# Side-chain swaps in a minibinder against a Campylobacter acetyltransferase

The starting design is a 63-residue minibinder that sets two helices and a C-terminal loop against its target, UDP-4-amino-4,6-dideoxy-beta-L-AltNAc O-acetyltransferase from Campylobacter.

Target sequence, possibly a single domain: MLESLINGIKLVNFTSLDTKEIKMIYNWRNNPKIASYMINKSIEWNEHIRFIDTLSSSNDKIYFLAYKDDLAIGVISFVNISKNSCEFGIYASPDLRGMGDLLMEVVVDYAFNRLCVKEILAKAFIDNLRAITLYKKFEFNIIKKDKDMVYFSRKKDNI

Starting binder: DLMEALRRYATVEEARRLARALYALAEELRRRGDPAAEDVEEILRTVLDFIIEKSGWFGPPRV

Predicted complex (target, then binder):
Amino acid sequence: MLESLINGIKLVNFTSLDTKEIKMIYNWRNNPKIASYMINKSIEWNEHIRFIDTLSSSNDKIYFLAYKDDLAIGVISFVNISKNSCEFGIYASPDLRGMGDLLMEVVVDYAFNRLCVKEILAKAFIDNLRAITLYKKFEFNIIKKDKDMVYFSRKKDNI
Amino acid sequence: DLMEALRRYATVEEARRLARALYALAEELRRRGDPAAEDVEEILRTVLDFIIEKSGWFGPPRV
């Protein structure tokens, strides 16, 4: 689907991005503001292109570039999608601030109402206090910790 | 198989050097019209998939 609207936010599937958009998210991913919070702090262009290519044949992953009006505000992802659950990821444009709440609203709505899962999963590095605070604000509960990661779950009300 | 060998013996940086070499070879074979290009590209895809797997390409998000 080239376009999907949730709460006034347009979602563009990574497999439908044009060349300019593909380059933009590549640069975002390698921007220190974003990359410093990722397992791999830099990626190469051929890796980026291969990753997007793998999404076209995937049944359990979907990645979106999110727009508010004509402004790209961030990336929303769902992985390990099954009938019962998915795991999400988000990051905001490094050029913007305060997008976390908006992205989280879209994540929860999409997961429960479009993917129709019963449970949404997440994880964050244990030192990522901003993500942990944000996920708790959106009613995610901690279900597990190890030395590096905190794991979260939110179940759909009214099973 | 190649993925198992990469997992046992290769670092991400070694795999990246290999991927660059395979890309250059595949590009040259394509230019010549040599069907071996497809075989090299398959190897390249495996190497890239290892890099993505090992590096945690879209690991846990941070906001």
């Amino acid at each position: 689907m080239l376009e999907s609207l949730i709460n006034g936010i347009k979602l563009v599937n990574f497999t439908s991005l044009d060349t300019k958009e593909i380059k933009m998210i590549y640069n975002w991913r390698n921007n220190p503001k974003i990359a410093s919070y990722m397992i791999n702090k830099s990626i190469e262009w051929n890796e980026h292109i291969r990753f997007i290519d793998t999404l076209s044949s995937s049944n359990d992953k979907i990645y979106f570039l999110a727009y508010k009006d004509d402004l790209a505000i961030g990336v929303i992802s769902f992985v390990n999608i099954s009938k019962n659950s998915c795991e999400f990821g988000i990051y905001a444009s490094p050029d913007l601030r305060g997008m976390g709440d908006l992205l989280m609203e879209v994540v929860v709505d999409y997961a429960f109402n479009r993917l129709c899962v019963k449970e949404i999963l997440a994880k964050a590095f244990i030192d990522n206090l901003r993500a942990i605070t944000l996920y708790k604000k959106f009613e995610f509960n901690i279900i597990k910790k190890d030395k590096d990661m905190v794991y979260f779950s939110r179940k759909k009300d009214n099973i | 198989d190649l993925m198992e060998a990469l997992r046992r013996y290769a670092t991400v940086e070694e795999a990246r050097r290999l991927a660059r070499a395979l890309y250059a070879l595949a590009e040259e074979l394509r230019r010549r019209g040599d069907p071996a290009a497809e075989d090299v590209e398959e190897i390249l895809r495996t190497v890239l998939d290892f890099i993505i797997e090992k590096s945690g390409w879209f690991g846990p998000p941070r906001v």

From the binder's second helix, R16 and R20 form salt bridges with target E47 and E44, respectively. The third helix lays L48, I51 and I52 across target N46, E47, R50 and F51, while binder D49 pairs with target R50. In the binder's loop, W57 and F58 meet target F51 and its neighbours, and residues 60 to 63 extend toward target I90 and F125.

All structures and binding effects here are computed estimates that only experiments could confirm. Each design is compared with the working design, the best one so far.

## F58->V

With F58->V, computed binding is essentially unchanged. Phenylalanine rests against target F51 and Y63, whereas the smaller valine only grazes them and target V79. The ring's packing therefore seems to contribute little. The working design keeps F58.

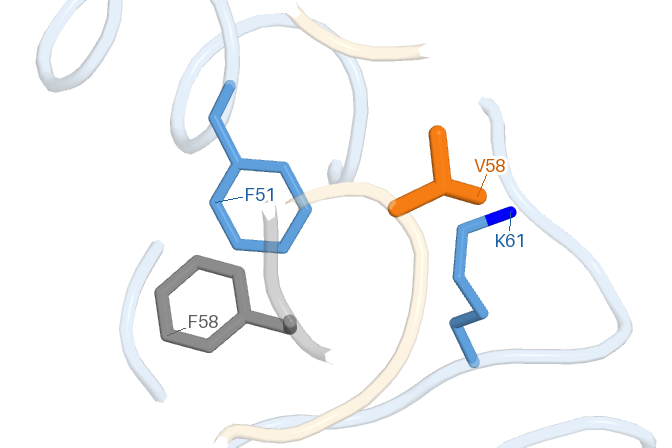
F58->V near target F51 and K61, with the old side chain in gray, the new one in orange and target residues in blue. Throughout, dashed lines are the polar contacts of just the one model drawn; some don't hold up in repeat predictions, and the text doesn't count them.

## L48->S

The L48->S design is predicted to bind far worse. Leucine lies against target N46, E47 and R50, and with serine the binder cannot be placed reliably. Even charged side chains have hydrocarbon stems that leucine can cover, and serine is probably too small to do so.

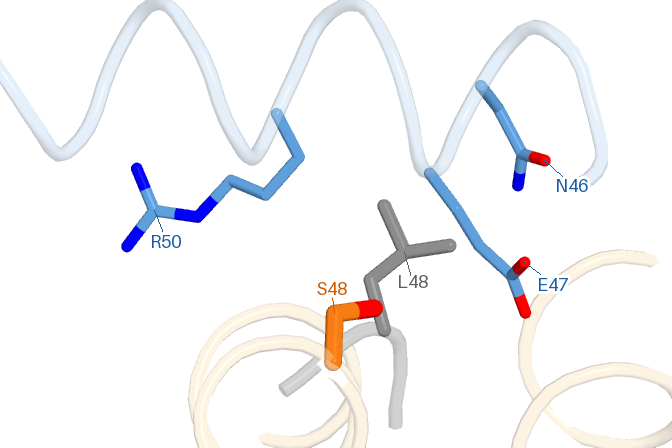
L48->S beside target N46, E47 and R50.

## A19->L, R45->L and I51->V

Together, A19->L, R45->L and I51->V come out far behind in the prediction. Originally, binder A19 brushes target N46, R45 lies against the like-charged target R50, and I51 contacts target E47. Removing a repulsion sounds helpful, but the variant has no dependable binding geometry, and the loss cannot be assigned to one swap.

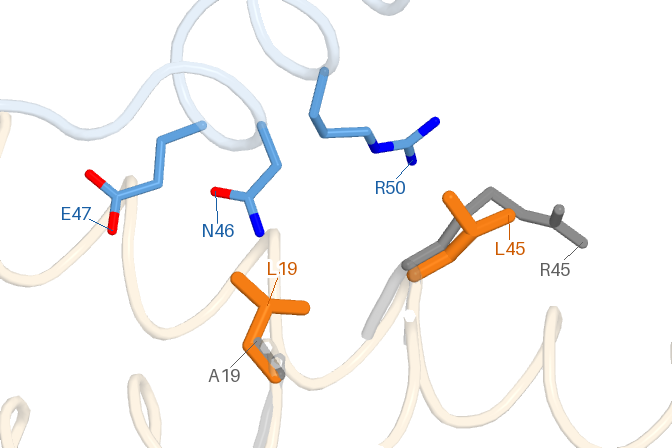
R45->L and A19->L, overlaid on the earlier pose near target N46, E47 and R50.

## R20->Q

Computed binding goes down with R20->Q. Arginine forms a salt bridge with target E44, which neutral glutamine cannot reproduce, and the binder's placement becomes uncertain. This suggests that the positive charge matters here.

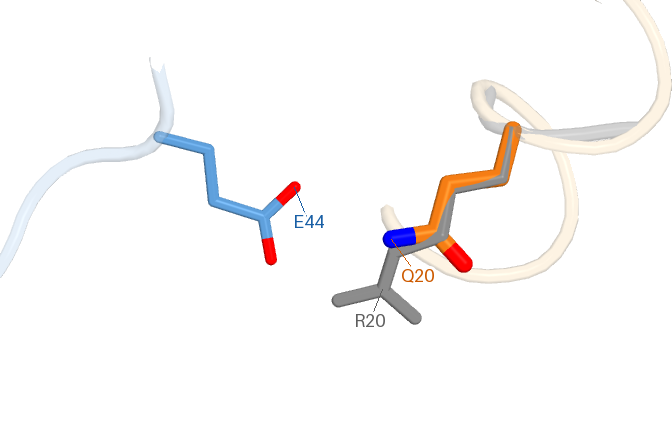
R20->Q, overlaid on the earlier pose beside target E44.

## F58->D

F58->D comes out ahead in the prediction. Ring contacts with target F51 and Y63 give way to a hydrogen bond with Y63. Since valine here makes little difference, the gain probably comes from giving the tyrosine hydroxyl a polar partner, more than from shrinking the side chain. D58 enters the working design.

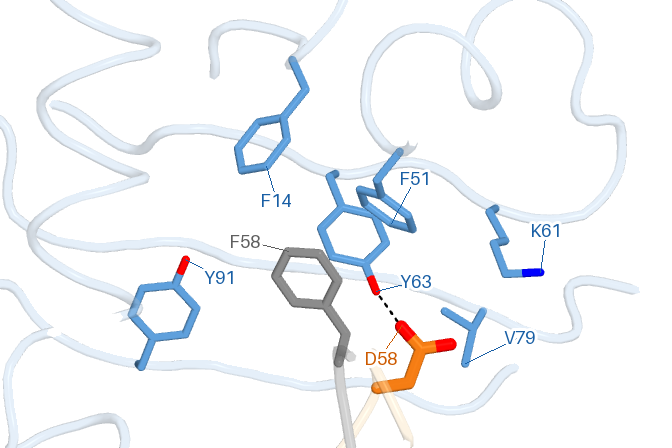
F58->D among target residues including F51, K61 and Y63.

## W57->Y

Adding W57->Y gives a design predicted to bind better. Tryptophan contacts target I43, E47, H48 and F51. Tyrosine keeps all but E47, reaches target Y63 and hydrogen bonds to target H48, while its backbone bonds to target R29. It seems to suit this partly polar pocket by combining a ring with a hydroxyl.

Elsewhere, the backbone of binder G56 gains a hydrogen bond to target N40, and binder R62 settles against target F125, near the like-charged K41. The working design now carries Y57 and D58.

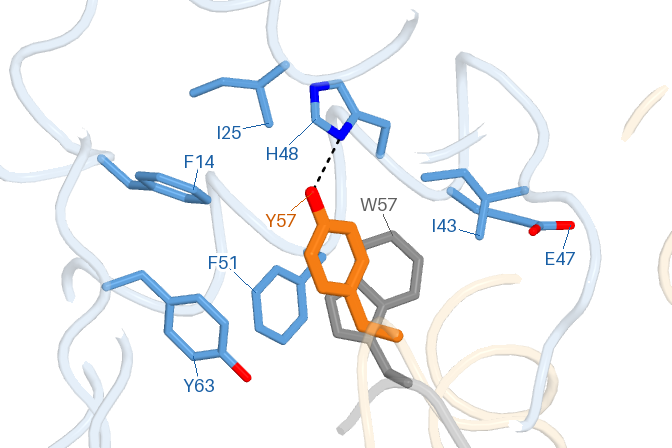
W57->Y among target residues including I43, H48, F51 and Y63.

## A19->G, R20->V and I52->V

Computed binding drops sharply with A19->G, R20->V and I52->V. The original residues touch target N46 lightly, pair with target E44 and cover target R50 and F51, respectively. No reliable complex emerges for the variant. Losing the arginine is already unfavorable in R20->Q, and a helix-loosening glycine or reduced packing may add to the cost.

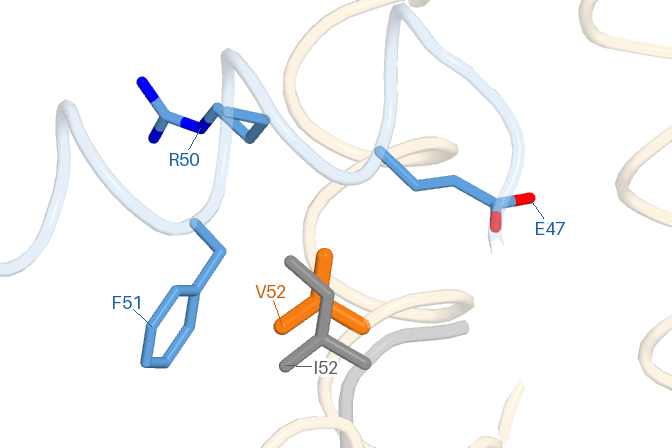
I52->V beside target E47, R50 and F51.

## L48->D

L48->D is predicted to bind worse. Aspartate stays against target N46 and R50 and adds a hydrogen bond to N46, but loses leucine's contact with target E47. Binder R62 also leaves target K41 and F125. As with serine, a polar group seems a poor substitute for leucine's nonpolar surface, even when it finds a partner.

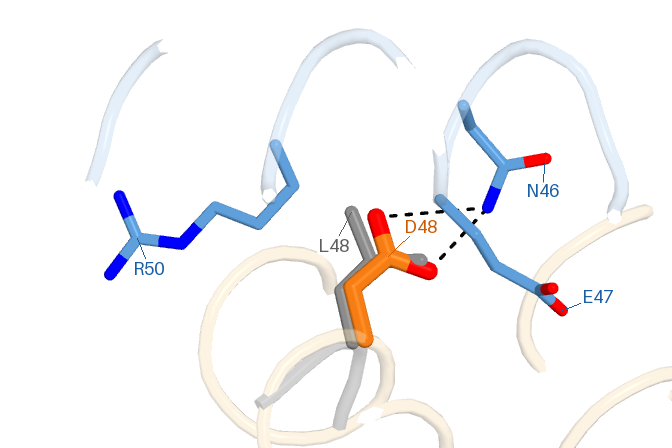
L48->D with target N46, E47 and R50.

## K54->R

The prediction for K54->R is about level with the working design. Neither side chain holds a steady contact with the target, which fits the neutral result. The hydrogen bond from binder G56 to target N40 disappears at no evident cost. K54 stays.

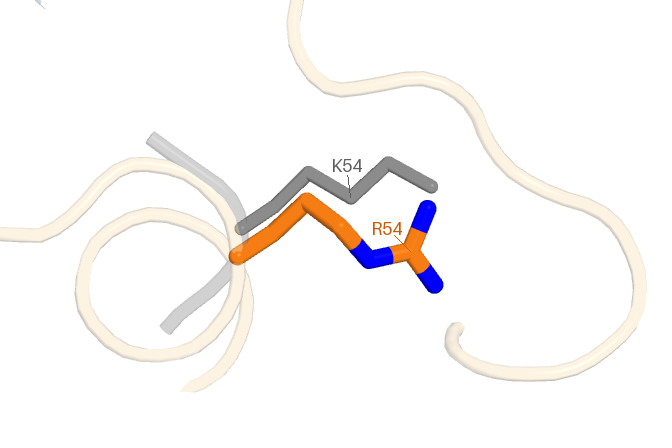
K54->R, with no target residue close enough to be drawn.

## R45->D, Y57->H and D58->Y

The combination of R45->D, Y57->H and D58->Y falls behind in the prediction. Binder D45 turns a like-charge encounter with target R50 into a salt bridge. H57 keeps the backbone bond to target R29 but loses tyrosine's hydrogen bond to target H48. Y58 bonds to H48 instead and lies against target R29, F51 and Y63, giving up the hydrogen bond to Y63. The bond from binder G56 to target N40 also goes. Disturbing the loop may outweigh the new salt bridge, though the effects cannot be separated.

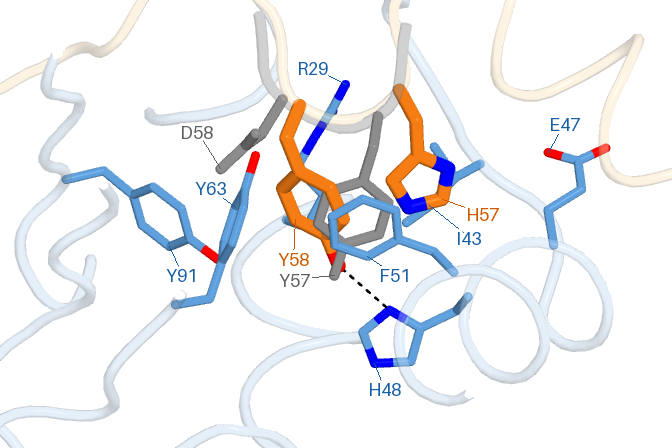
Y57->H and D58->Y among target residues including R29, H48, F51 and Y63.

## R16->M

With R16->M, the design is predicted to bind much worse. In the working design, arginine hydrogen bonds to target N40 and the S42 backbone, leans on target E44 and forms a salt bridge with target E47. Methionine offers length without charge or hydrogen bond donors, and the binder has no clear placement. That polar network is probably an anchor.

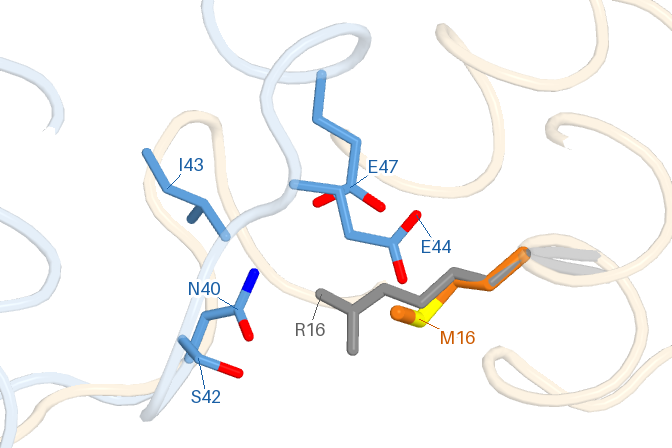
R16->M, overlaid on the earlier pose near target N40, S42, E44 and E47.

## D49->L, I51->E and R62->E

D49->L, I51->E and R62->E send computed binding far down. The first swap removes the charge that pairs with target R50, and the second puts an acid where isoleucine meets the acidic target E47. The third reverses a charge near target K41 and F125. Poorer charge matching along the helix is plausible, but there is no trustworthy pose to check it against.

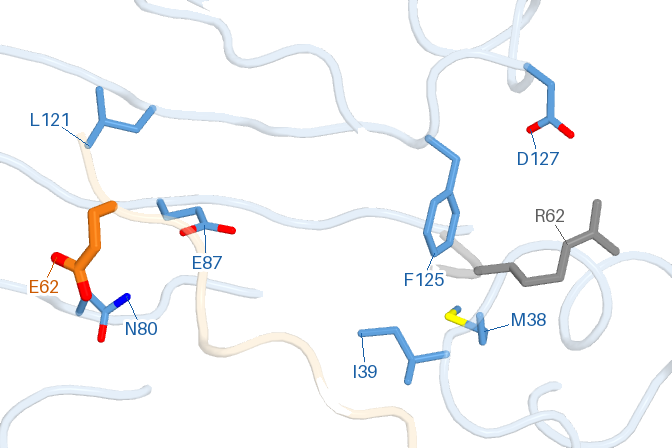
R62->E, overlaid on the earlier pose among target residues including I39, E87, F125 and D127.

## I51->L, I52->D and P60->A

A design with I51->L, I52->D and P60->A lands far behind in the prediction. Beforehand, these positions contact target E47, target R50 and F51, and target I39 and M149, respectively. Afterward, the binder's position is unresolved. A carboxylate against the target's F51 ring is a reasonable suspect, although it is not tested alone.

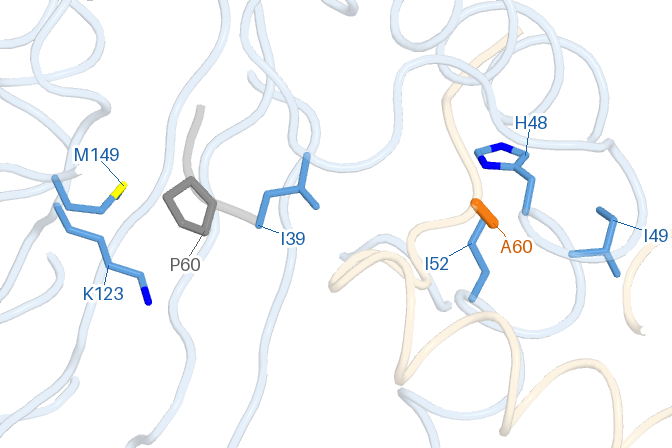
P60->A, overlaid on the earlier pose with target residues including I39, K123 and M149.

## P61->V

Computed binding holds roughly steady with P61->V. In the working design, proline only skims target K123 and N128, while valine nestles against target M38, G89, I90 and Y91. Binder R62 meanwhile leaves target K41 and F125, so gains and losses may cancel. The swap is not kept.

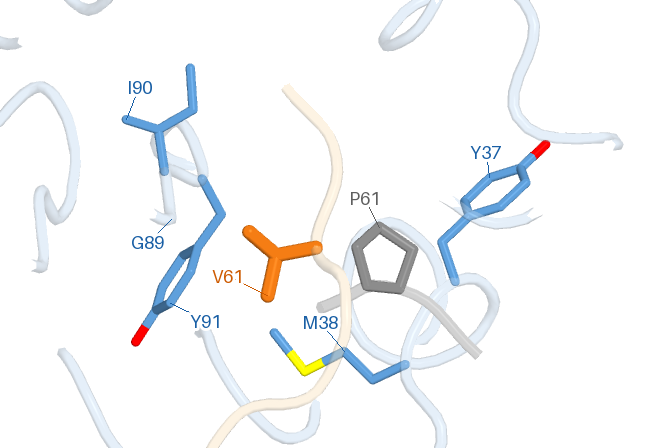
P61->V near target M38, G89, I90 and Y91, with the old binder overlaid on the new pose.

## P60->A, P61->H and R62->S

Swapping P60->A, P61->H and R62->S leaves predicted binding about the same. Binder position 60 trades target I39 and M149 for F125. H61 meets target G89 and makes a backbone hydrogen bond to target N128, while S62 has only glancing contacts in place of arginine's packing against target F125. This end of the loop appears to accept several arrangements, and the working design is unchanged.

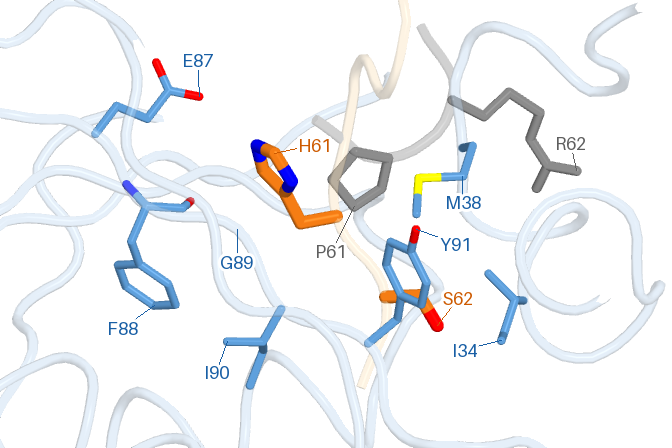
P61->H and R62->S near target M38, G89, I90 and Y91, with the old binder overlaid on the new pose.

## R16->F, I52->W and D58->Y

The design carrying R16->F, I52->W and D58->Y is predicted to bind far worse. Aromatic rings replace the arginine that pairs with target E47, the isoleucine against target R50 and F51, and the aspartate bonded to target Y63. No convincing complex results. Given R16->M, losing the arginine could be enough to explain this.

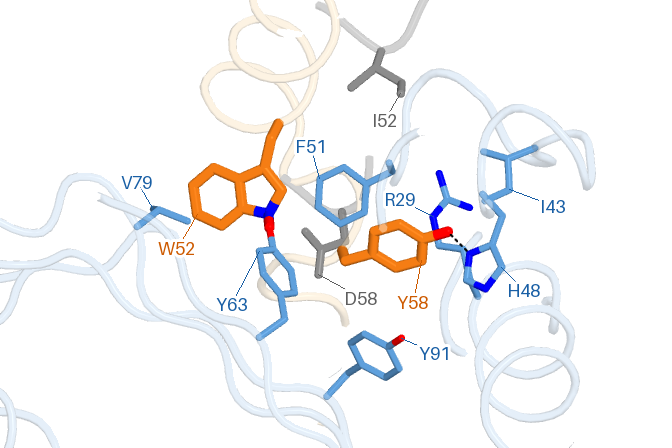
D58->Y and I52->W with target residues including R29, H48, F51 and Y63.

## D58->F, P60->M and R62->W

With D58->F, P60->M and R62->W, computed binding goes down. Binder F58 loses the hydrogen bond to target Y63, and M60 exchanges packing against target I39 and M149 for light touches. Position 62 moves from target F125 to A92. Binder Y57 also loses its packing against target H48, and G56 its bond to target N40. The larger nonpolar residues seem to seat the loop less well.

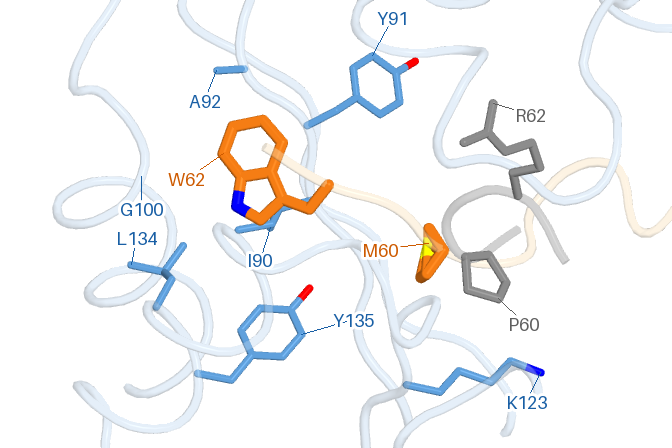
R62->W and P60->M near target I90, Y91, A92 and K123, with the old binder overlaid on the new pose.

## V12->L, I51->A and P61->T

With V12->L, I51->A and P61->T, computed binding goes up. Binder L12 just reaches target K41, where valine has no steady contact, and A51 still meets target E47 despite its smaller size. T61 replaces proline's faint contacts with a hydrogen bond to the backbone of target I90 and packing against target Y91.

Binder D58 also gains contact with target F51 and a salt bridge with target K61, while binder L48 leaves target E47 and binder S55 leaves target N40. A better seated loop may explain the gain, but no single swap can take the credit. All three are carried forward.

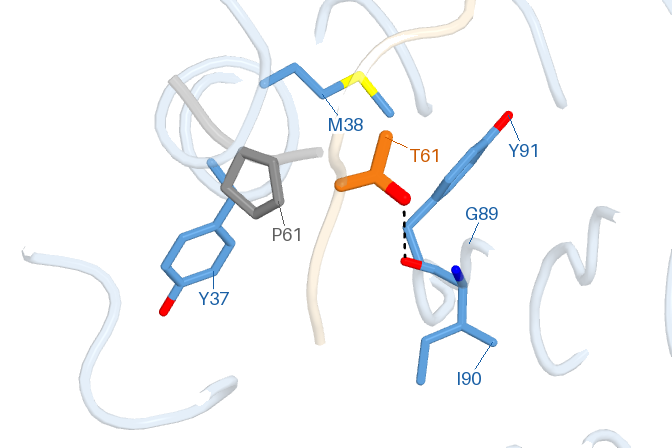
P61->T near target G89, I90 and Y91, with the old binder overlaid on the new pose.

## The resulting design

The best design overall carries V12->L, I51->A, W57->Y, F58->D and P61->T. It is predicted to bind far better than the start, and its interface is modelled with confidence.

Final binder: DLMEALRRYATLEEARRLARALYALAEELRRRGDPAAEDVEEILRTVLDFAIEKSGYDGPTRV

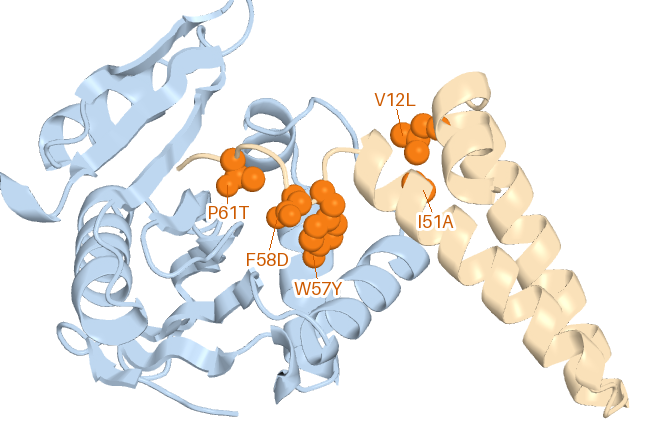
The final complex, with the target in pale blue, the binder in pale orange and side chains that differ from the start as orange spheres.

## What this target wants from a binder

On the binder's helices, the predictions favor arginines at 16 and 20, facing target E47 and E44, and leucine at 48, against target N46 and R50. Single swaps support each choice. Keeping binder D49 opposite target R50 and binder I52 against target F51 also looks sensible, though that evidence comes from combined swaps. Binder position 51 can be as small as alanine.

In the binder's loop, the predictions favor tyrosine at 57, hydrogen bonded to target H48, and aspartate at 58, between target Y63 and K61. Binder positions 60 to 62 are more tolerant, with threonine at 61 belonging to the best combination.

The changes to avoid are removing either helix arginine that faces the target's glutamates, putting a small polar residue at binder position 48, and loading the loop with bulky nonpolar side chains at the expense of its hydrogen bonds.